# A two-helix minibinder against a Chloroflexota HIT protein

The target was a HIT domain-containing protein from a Chloroflexota bacterium, and the sequence shown may be just one domain of it. Its binding site combined several loops with a helical stretch near the C-terminus, and displayed aromatic, aliphatic and charged side chains.

Target sequence: MERLWAPWRMQYIGGEQRPGCLFCRVIEHPDDPDAELVVWRTEGAIVMLNKFPYNPGHALVAPIKHTSTLEELDDDQGRDLFGALRRTLQVLRTTMKPDGFNAGANIGTAAGAGVPDHVHLHVVPRWNGDTNFMAVIDDVKIVNEALSQTAAKLTRAFAAT

The starting binder had 63 residues, with two helices joined by a loop.

Starting sequence: SEREKQEILDKIRYAGVWYEFYADAYYYNPDLSEETRRRLLKLLDKMPKKIDEMIEYYIANFL

Co-folded model of the target and the binder:
Amino acid sequence: MERLWAPWRMQYIGGEQRPGCLFCRVIEHPDDPDAELVVWRTEGAIVMLNKFPYNPGHALVAPIKHTSTLEELDDDQGRDLFGALRRTLQVLRTTMKPDGFNAGANIGTAAGAGVPDHVHLHVVPRWNGDTNFMAVIDDVKIVNEALSQTAAKLTRAFAAT
Amino acid sequence: SEREKQEILDKIRYAGVWYEFYADAYYYNPDLSEETRRRLLKLLDKMPKKIDEMIEYYIANFL
Repeated sequence: MERLWAPWRMQYIGGEQRPGCLFCRVIEHPDDPDAELVVWRTEGAIVMLNKFPYNPGHALVAPIKHTSTLEELDDDQGRDLFGALRRTLQVLRTTMKPDGFNAGANIGTAAGAGVPDHVHLHVVPRWNGDTNFMAVIDDVKIVNEALSQTAAKLTRAFAAT
Repeated sequence: SEREKQEILDKIRYAGVWYEFYADAYYYNPDLSEETRRRLLKLLDKMPKKIDEMIEYYIANFL
């Protein structure tokens, strides 16, 4: 990996509130600065842009429930999560026209999960030739500030019927 | 070769994907800091030059 990845983490023990959990924080606090990266919510799922994307449109699809595993989701929660995944693929396909996707989860710290206590699916748009182009981003702030426009664009695309 | 031709075309397209990401932010994000706006302007000046180099390589070597 030639990209820098430095997510902020704060973790608590106990309770429904997990201020150190990115997803719980943006779910609970719509005025959180990271909440502007949320592009869609349903009853059981949240979709937000990755703050440190591999490619433009790199999204995270997470259950509203704070759990570290997929197999503990009930049928309604699982259906809601998969529905959000499907919608995310549809929106990214029409909006960005990638050549393909990586879609899946890193579950647990050993698999490299960035938020191991709250399970989430990565959806990474892929373009042919995307493995050998490395724009050296001297300042993660440039990417982070640019992401708000991408989030606005995708939020409108998610809302379109 | 045909494979080498396709590899350079793919790289040109992918560079364009990142160019649009940064260009959208520069032209349409009203909340950019002045520092980020200046850095984006430099990046948007450099990226077309690199893309043009790849296009010239393609023309010279594959048609």

All structures and binding outcomes here were computational predictions, and none was measured. Each step mutated the best design so far and was compared with it.

## 1. Y14→K

Binder Y14, in helix 1, hydrogen-bonded to target N55 and lay against N55, W127, G129, D130 and F133. Replacing it with lysine gave a predicted loss, and the mutation was dropped. The variant could not be placed reliably on the target. A flexible, charged chain was probably a poor substitute for a flat ring among these loops.

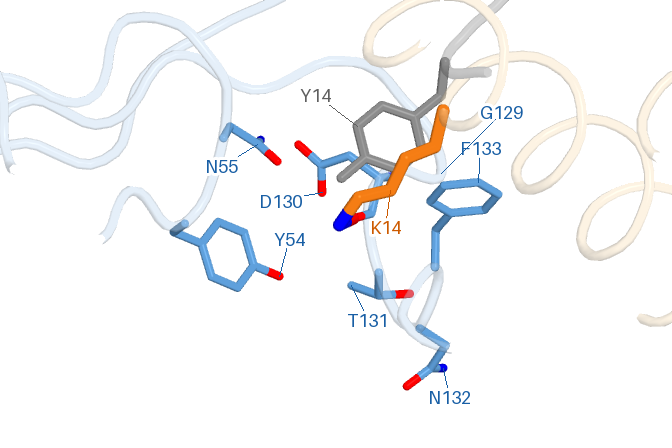
Y14→K near target N55, D130 and F133, with the old side chain in gray, the new one in orange and target residues in blue. Throughout, dashed lines are the polar contacts of just the one model drawn; the text counts only contacts that most of the models share.

## 2. R13→K, Y14→L and L32→H

Binder R13 formed a salt bridge with target D99 and a hydrogen bond to the K97 backbone. Next to it, Y14 rested against the target's loops, while L32, in the binder's loop, touched target E145. The combination brought a predicted loss and was discarded. No dependable binding geometry emerged. Lysine offers fewer hydrogen-bond donors than arginine and leucine lacks a ring, but their effects could not be separated from that of H32.

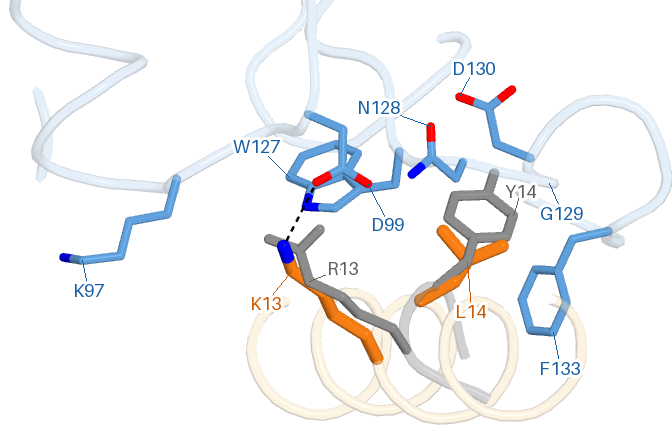
Y14→L and R13→K, with target K97, D99, W127 and F133.

## 3. D10→Q, A25→P and Y28→Q

These three helix 1 residues touched target N128, A146 and Q149, respectively. A loss was predicted, so the starting design stayed. The variant's position on the target was uncertain. Proline, which cannot donate a helical backbone hydrogen bond, was a plausible cause, though it was not tested alone.

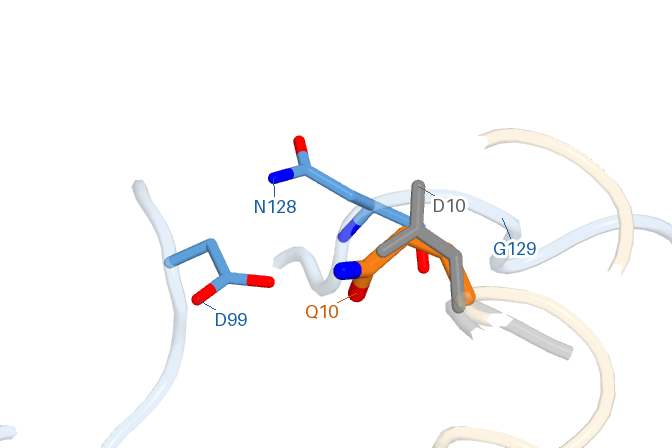
D10→Q beside target D99, N128 and G129.

## 4. Y14→D

Aspartate replaced the binder ring that lay between target N55, W127 and F133. This was a predicted loss and was not kept. No trustworthy complex was obtained. The short acid would cover little of the ring's footprint and might be repelled by target D130.

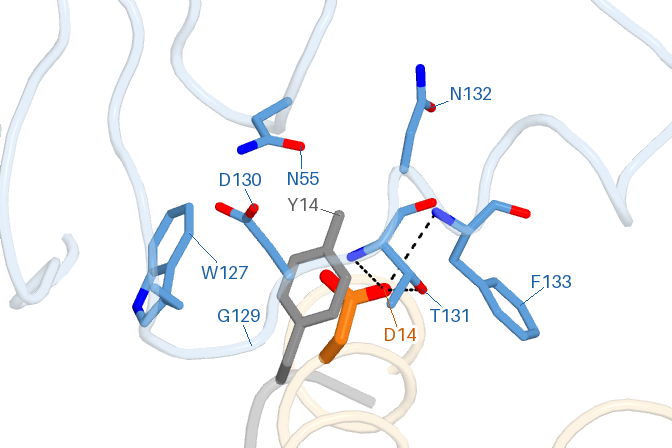
Y14→D among target N55, W127, D130 and F133.

## 5. R39→Y

Binder R39, in helix 2, paired with target D139 and leaned on I142. Predicted binding was essentially unchanged, and arginine stayed. Tyrosine kept the I142 contact without the salt bridge, while binder Y22 lost its own contact with I142. The charge pair apparently contributed little that tyrosine could not make up.

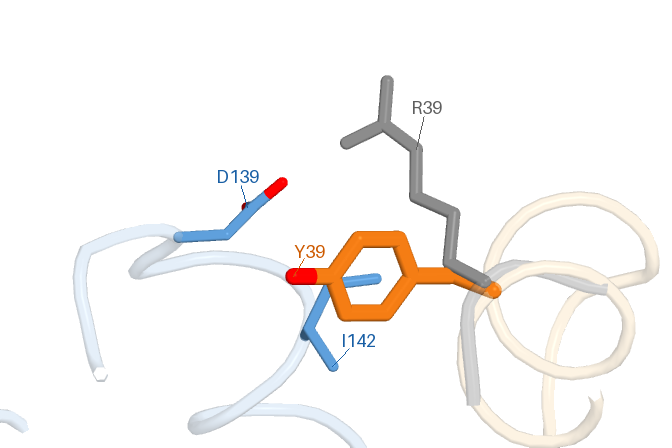
R39→Y with target D139 and I142.

## 6. P48→S

Binder P48 sat within helix 2 and made no persistent contact with the target. Serine produced a large predicted gain, and this variant became the best design so far.

S48 made no lasting contact either. Elsewhere, binder Y22 gained packing against target A146, binder N29 traded a hydrogen bond to target S148 for one to E145, and binder S33 lost its bonds to E145. These shifts did not readily explain so large an effect. Removing a proline may have regularized helix 2 and helped it support the binding face.

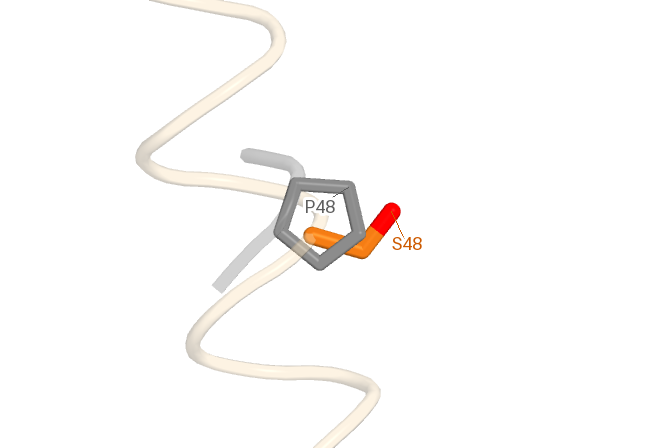
P48→S, with no target residue close enough to be drawn.

## 7. L43→A

Binder L43, in helix 2, only grazed target I137 and I142. Shortening it was predicted to be neutral, and leucine was retained. Alanine brushed the same residues and V136, suggesting that bulk at this marginal position mattered little.

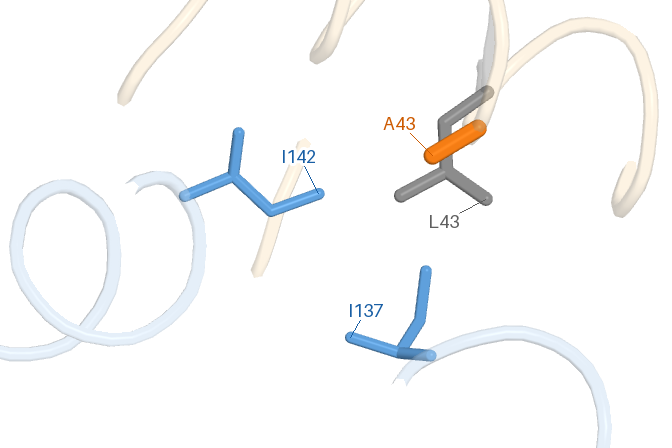
L43→A near target I137 and I142.

## 8. Y22→E, D24→Y and L32→G

In helix 1, Y22 covered target I137, I142, V143 and A146, and D24 formed a salt bridge with target K153. Binder L32 touched target E145. The set was rejected after a large predicted loss. Its binding mode was unresolved. Placing glutamate against a hydrophobic patch seemed the likeliest problem, although the other mutations could have contributed.

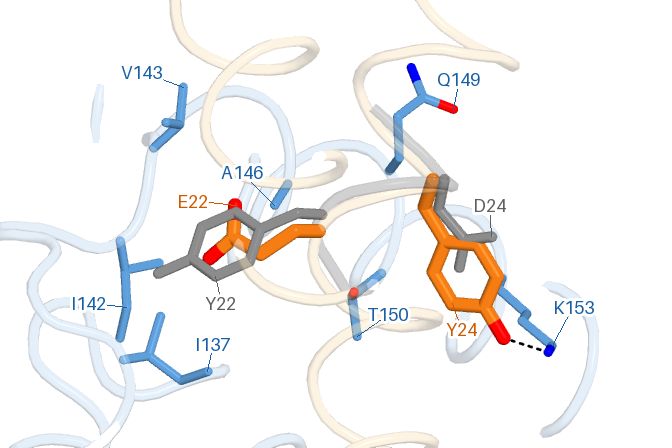
Y22→E and D24→Y, with target I137, I142, V143, A146 and K153.

## 9. Y14→E, D24→Q and K50→F

Binder Y14 contacted target N55, W127, D130 and F133, and D24 paired with target K153. K50, in helix 2, had no stable partner on the target. Together the mutations caused a large predicted loss and were abandoned. The model gave no credible placement. An acid at position 14 echoed step 4, but could not be singled out here.

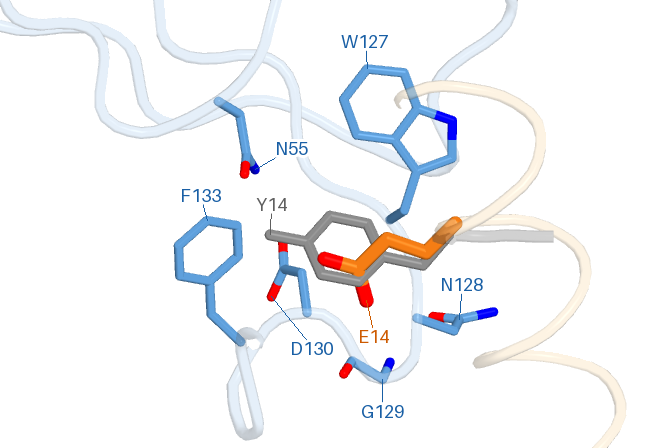
Y14→E near target N55, W127, D130 and F133, with the variant laid onto the earlier design's pose.

## 10. A25→I

The methyl group of binder A25 sat against A146 in the target's helix. With isoleucine the predicted loss was large, so alanine remained. The variant found no well-defined position. Two facing alanines allow helices to approach closely, and a bulky, β-branched side chain probably prevented that fit.

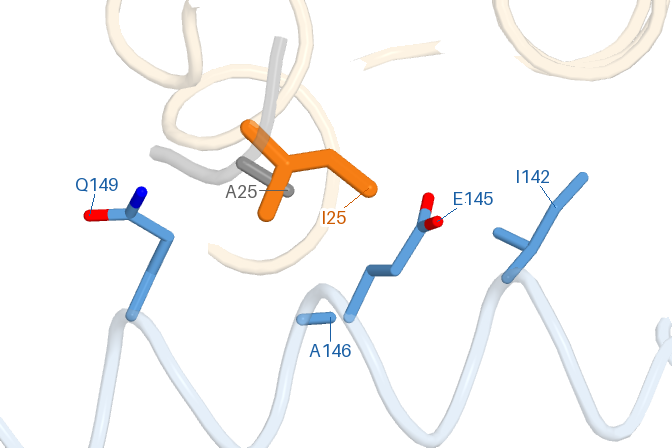
A25→I facing target I142, E145, A146 and Q149.

## 11. D24→N

This mutation neutralized the binder's partner for target K153 while preserving its size. It made no appreciable predicted difference and was not adopted. Asparagine lost the salt bridge and only skimmed target Q149. Ion pairs at an interface's edge compete with water, which may explain why this one was dispensable.

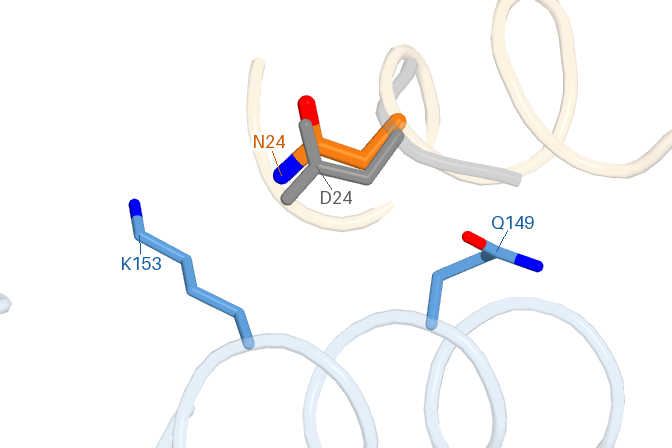
D24→N with target Q149 and K153.

## 12. A25→P, L32→S and L40→Y

Binder A25 faced target A146, L32 touched target E145, and L40, in helix 2, rested on target I142. A large predicted loss ruled out the combination. How it would sit on the target was unclear. Proline could have distorted helix 1 and tyrosine could have crowded I142, but no single cause was established.

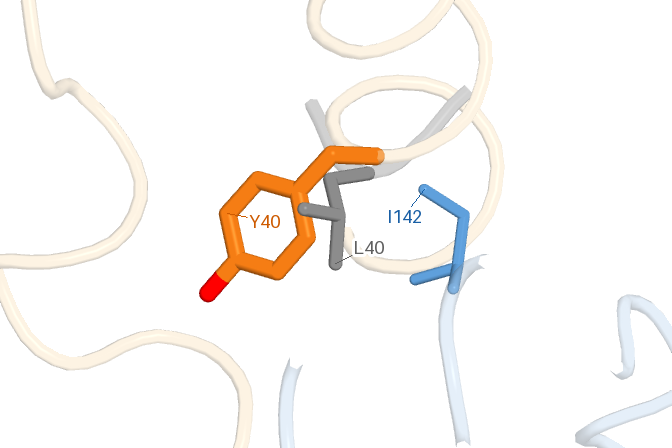
L40→Y beside target I142.

## 13. Y14→H

Binder Y14 still hydrogen-bonded to target N55 and packed against N55, W127, D130 and F133. Histidine led to a predicted loss and was set aside. It preserved the hydrogen bond and the W127 and D130 contacts, but no longer packed against N55 or F133. The hydrogen bond apparently could not compensate for a smaller, more polar ring.

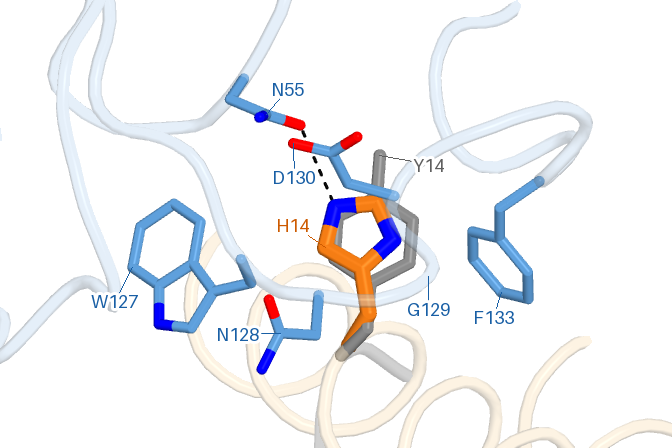
Y14→H among target N55, W127, D130 and F133.

## 14. Y14→F, Y28→L and T36→S

Binder Y14 both packed into the target's loops and bonded to N55. Y28 lay on target Q149, and T36, in helix 2, lightly touched target K141 and E145. The result was a predicted gain, and all three mutations joined S48 in the best design so far.

F14 kept the ring's packing without the hydrogen bond, L28 made only slight contact with Q149, and S36 hydrogen-bonded to E145. Binder W18 and Y22 also gained contact with target V136, with Y22 bonding to its backbone. No one mutation could be credited, but the hydroxyl at position 14 appeared unnecessary.

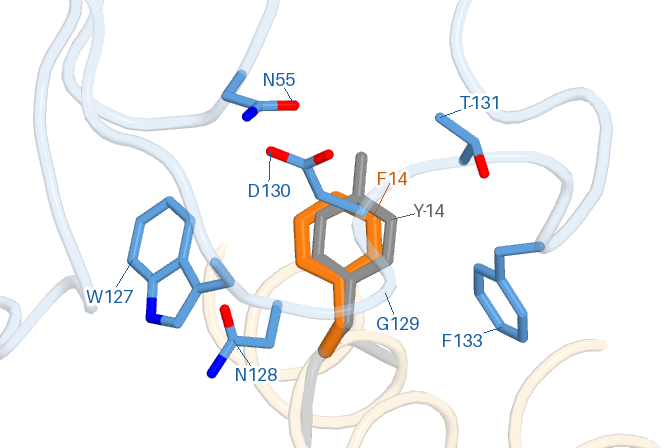
Y14→F among target N55, W127, D130 and F133.

## 15. V17→K, D24→Y and L28→S

Along helix 1, V17 nestled against target P56 and W127, D24 paired with target K153, and L28 grazed target Q149. This trio incurred a large predicted loss and was not carried forward.

K17 kept W127 but lost P56, and S28 remained marginal. Y24 packed against Q149 and K153 and hydrogen-bonded to target R156. Binder F14 and Y22 picked up target G129 and I137, respectively, but R13 lost its bond to target K97, and W18 lost target V136 and I137. Putting a charge in valine's nonpolar seat may have outweighed the added contacts, though that mutation was not isolated.

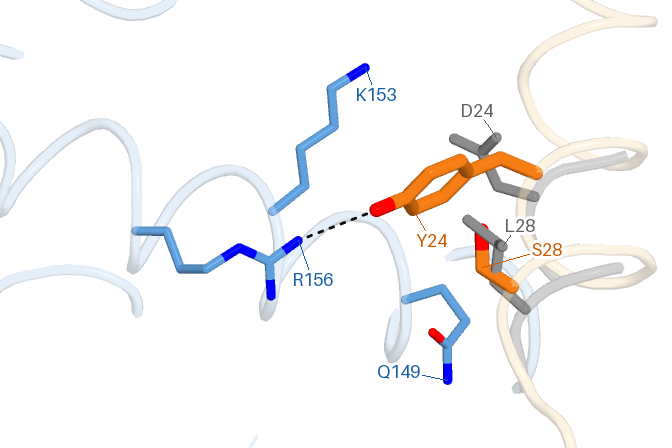
D24→Y and L28→S with target Q149, K153 and R156.

## 16. K50→Q

By this stage, binder K50 in helix 2 lay against target F133. Glutamine yielded a predicted gain and entered the best design so far. Q50 had no consistent target contact, while binder F14 gained one with target G129. Removing a charge beside a hydrophobic patch may have helped, but the contacts alone did not settle the reason.

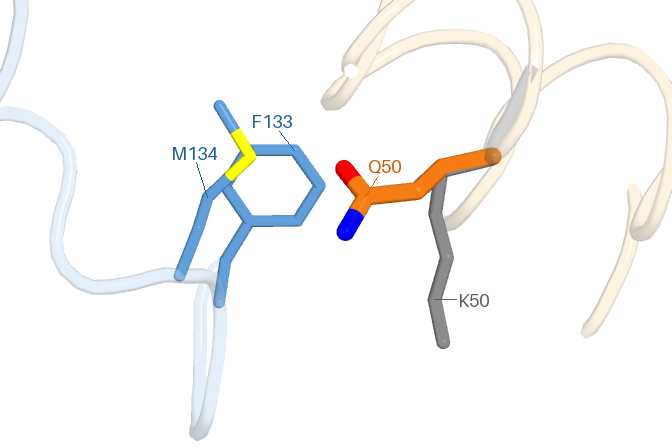
K50→Q near target F133 and M134.

## 17. F21→L

Binder F21, in helix 1, bridged P56 in a target loop and A146 and L147 in the target's helix. Leucine brought a large predicted loss, and phenylalanine was kept. L21 reached P56 and A146 but not L147. Binder Y22 also lost its V136 bond and V143 contact, and N29 lost Q149. The full ring probably filled this space and helped seat its neighbors.

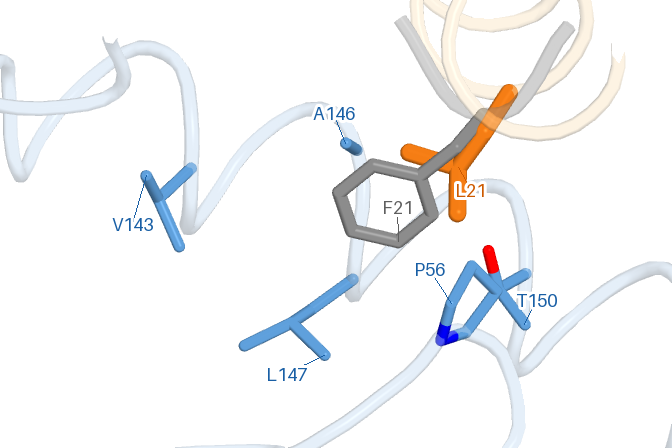
F21→L with target P56, A146 and L147.

## 18. Y22→M

Binder Y22 hydrogen-bonded to the backbone of target V136 and covered I142, V143 and A146. The predicted loss with methionine was large, and tyrosine stayed. M22 touched I137, I142 and A146, and binder L43 gained I137, but the hydrogen bond and V143 contact disappeared. A flexible hydrophobic chain apparently could not replace a rigid ring with a polar tip.

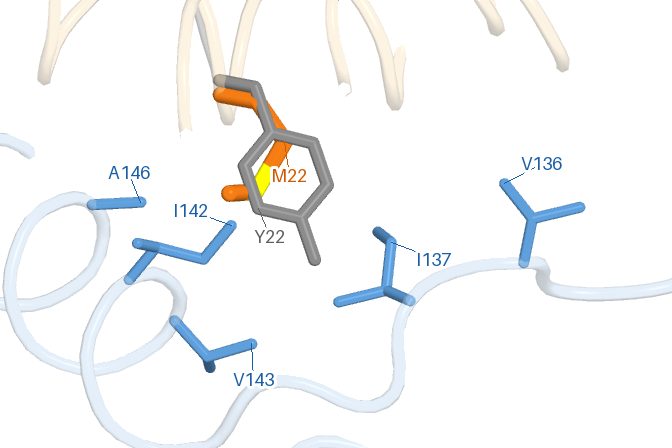
Y22→M with target V136, I137, I142, V143 and A146.

## 19. F14→H

Binder F14 lay against target N55, W127, G129, D130 and F133. Histidine gave a predicted loss and was rejected. It restored the hydrogen bond to N55 but packed only against W127 and D130. As in step 13, broad ring contact seemed more valuable than that bond.

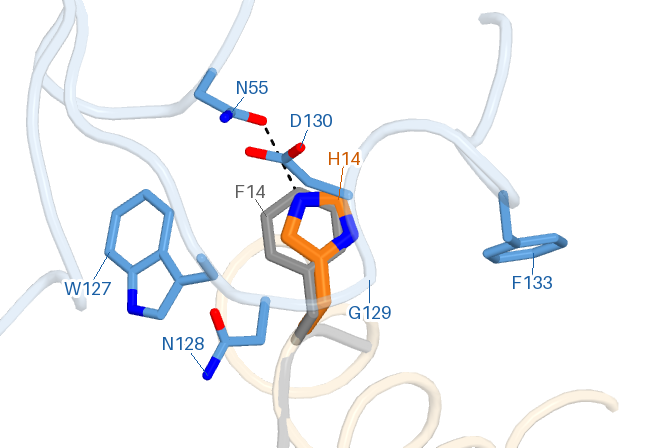
F14→H among target N55, W127, G129, D130 and F133.

## The final design

The best design overall came from step 16 and carried Y14→F, Y28→L, T36→S, P48→S and K50→Q. It showed a large predicted gain over the start, with a confidently modelled interface.

Final sequence: SEREKQEILDKIRFAGVWYEFYADAYYLNPDLSEESRRRLLKLLDKMSKQIDEMIEYYIANFL

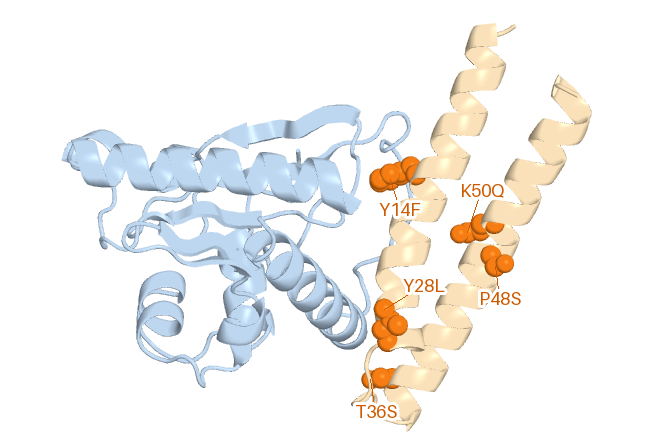
The whole final complex, with the target in pale blue, the binder in pale orange and side chains that differ from the start as orange spheres.

## What the predictions favored

The predictions favored an aromatic face on binder helix 1. Position 14 suited phenylalanine or tyrosine against target N55, W127 and F133, rather than histidine or a charged residue. Position 21 called for phenylalanine reaching target L147, and position 22 for tyrosine bonding to the target V136 backbone. Binder V17 and W18 completed this face around target P56, though neither was tested alone. Position 25 favored a small alanine opposite target A146.

The salt bridges from binder D24 and R39 could each be lost with little predicted cost, while the one from R13 was never tested separately. In helix 2, serine was preferred to proline at position 48, and glutamine to lysine at position 50. The predictions argued against prolines within the helices, bulk at position 25, and charges or smaller side chains in place of the central aromatic rings.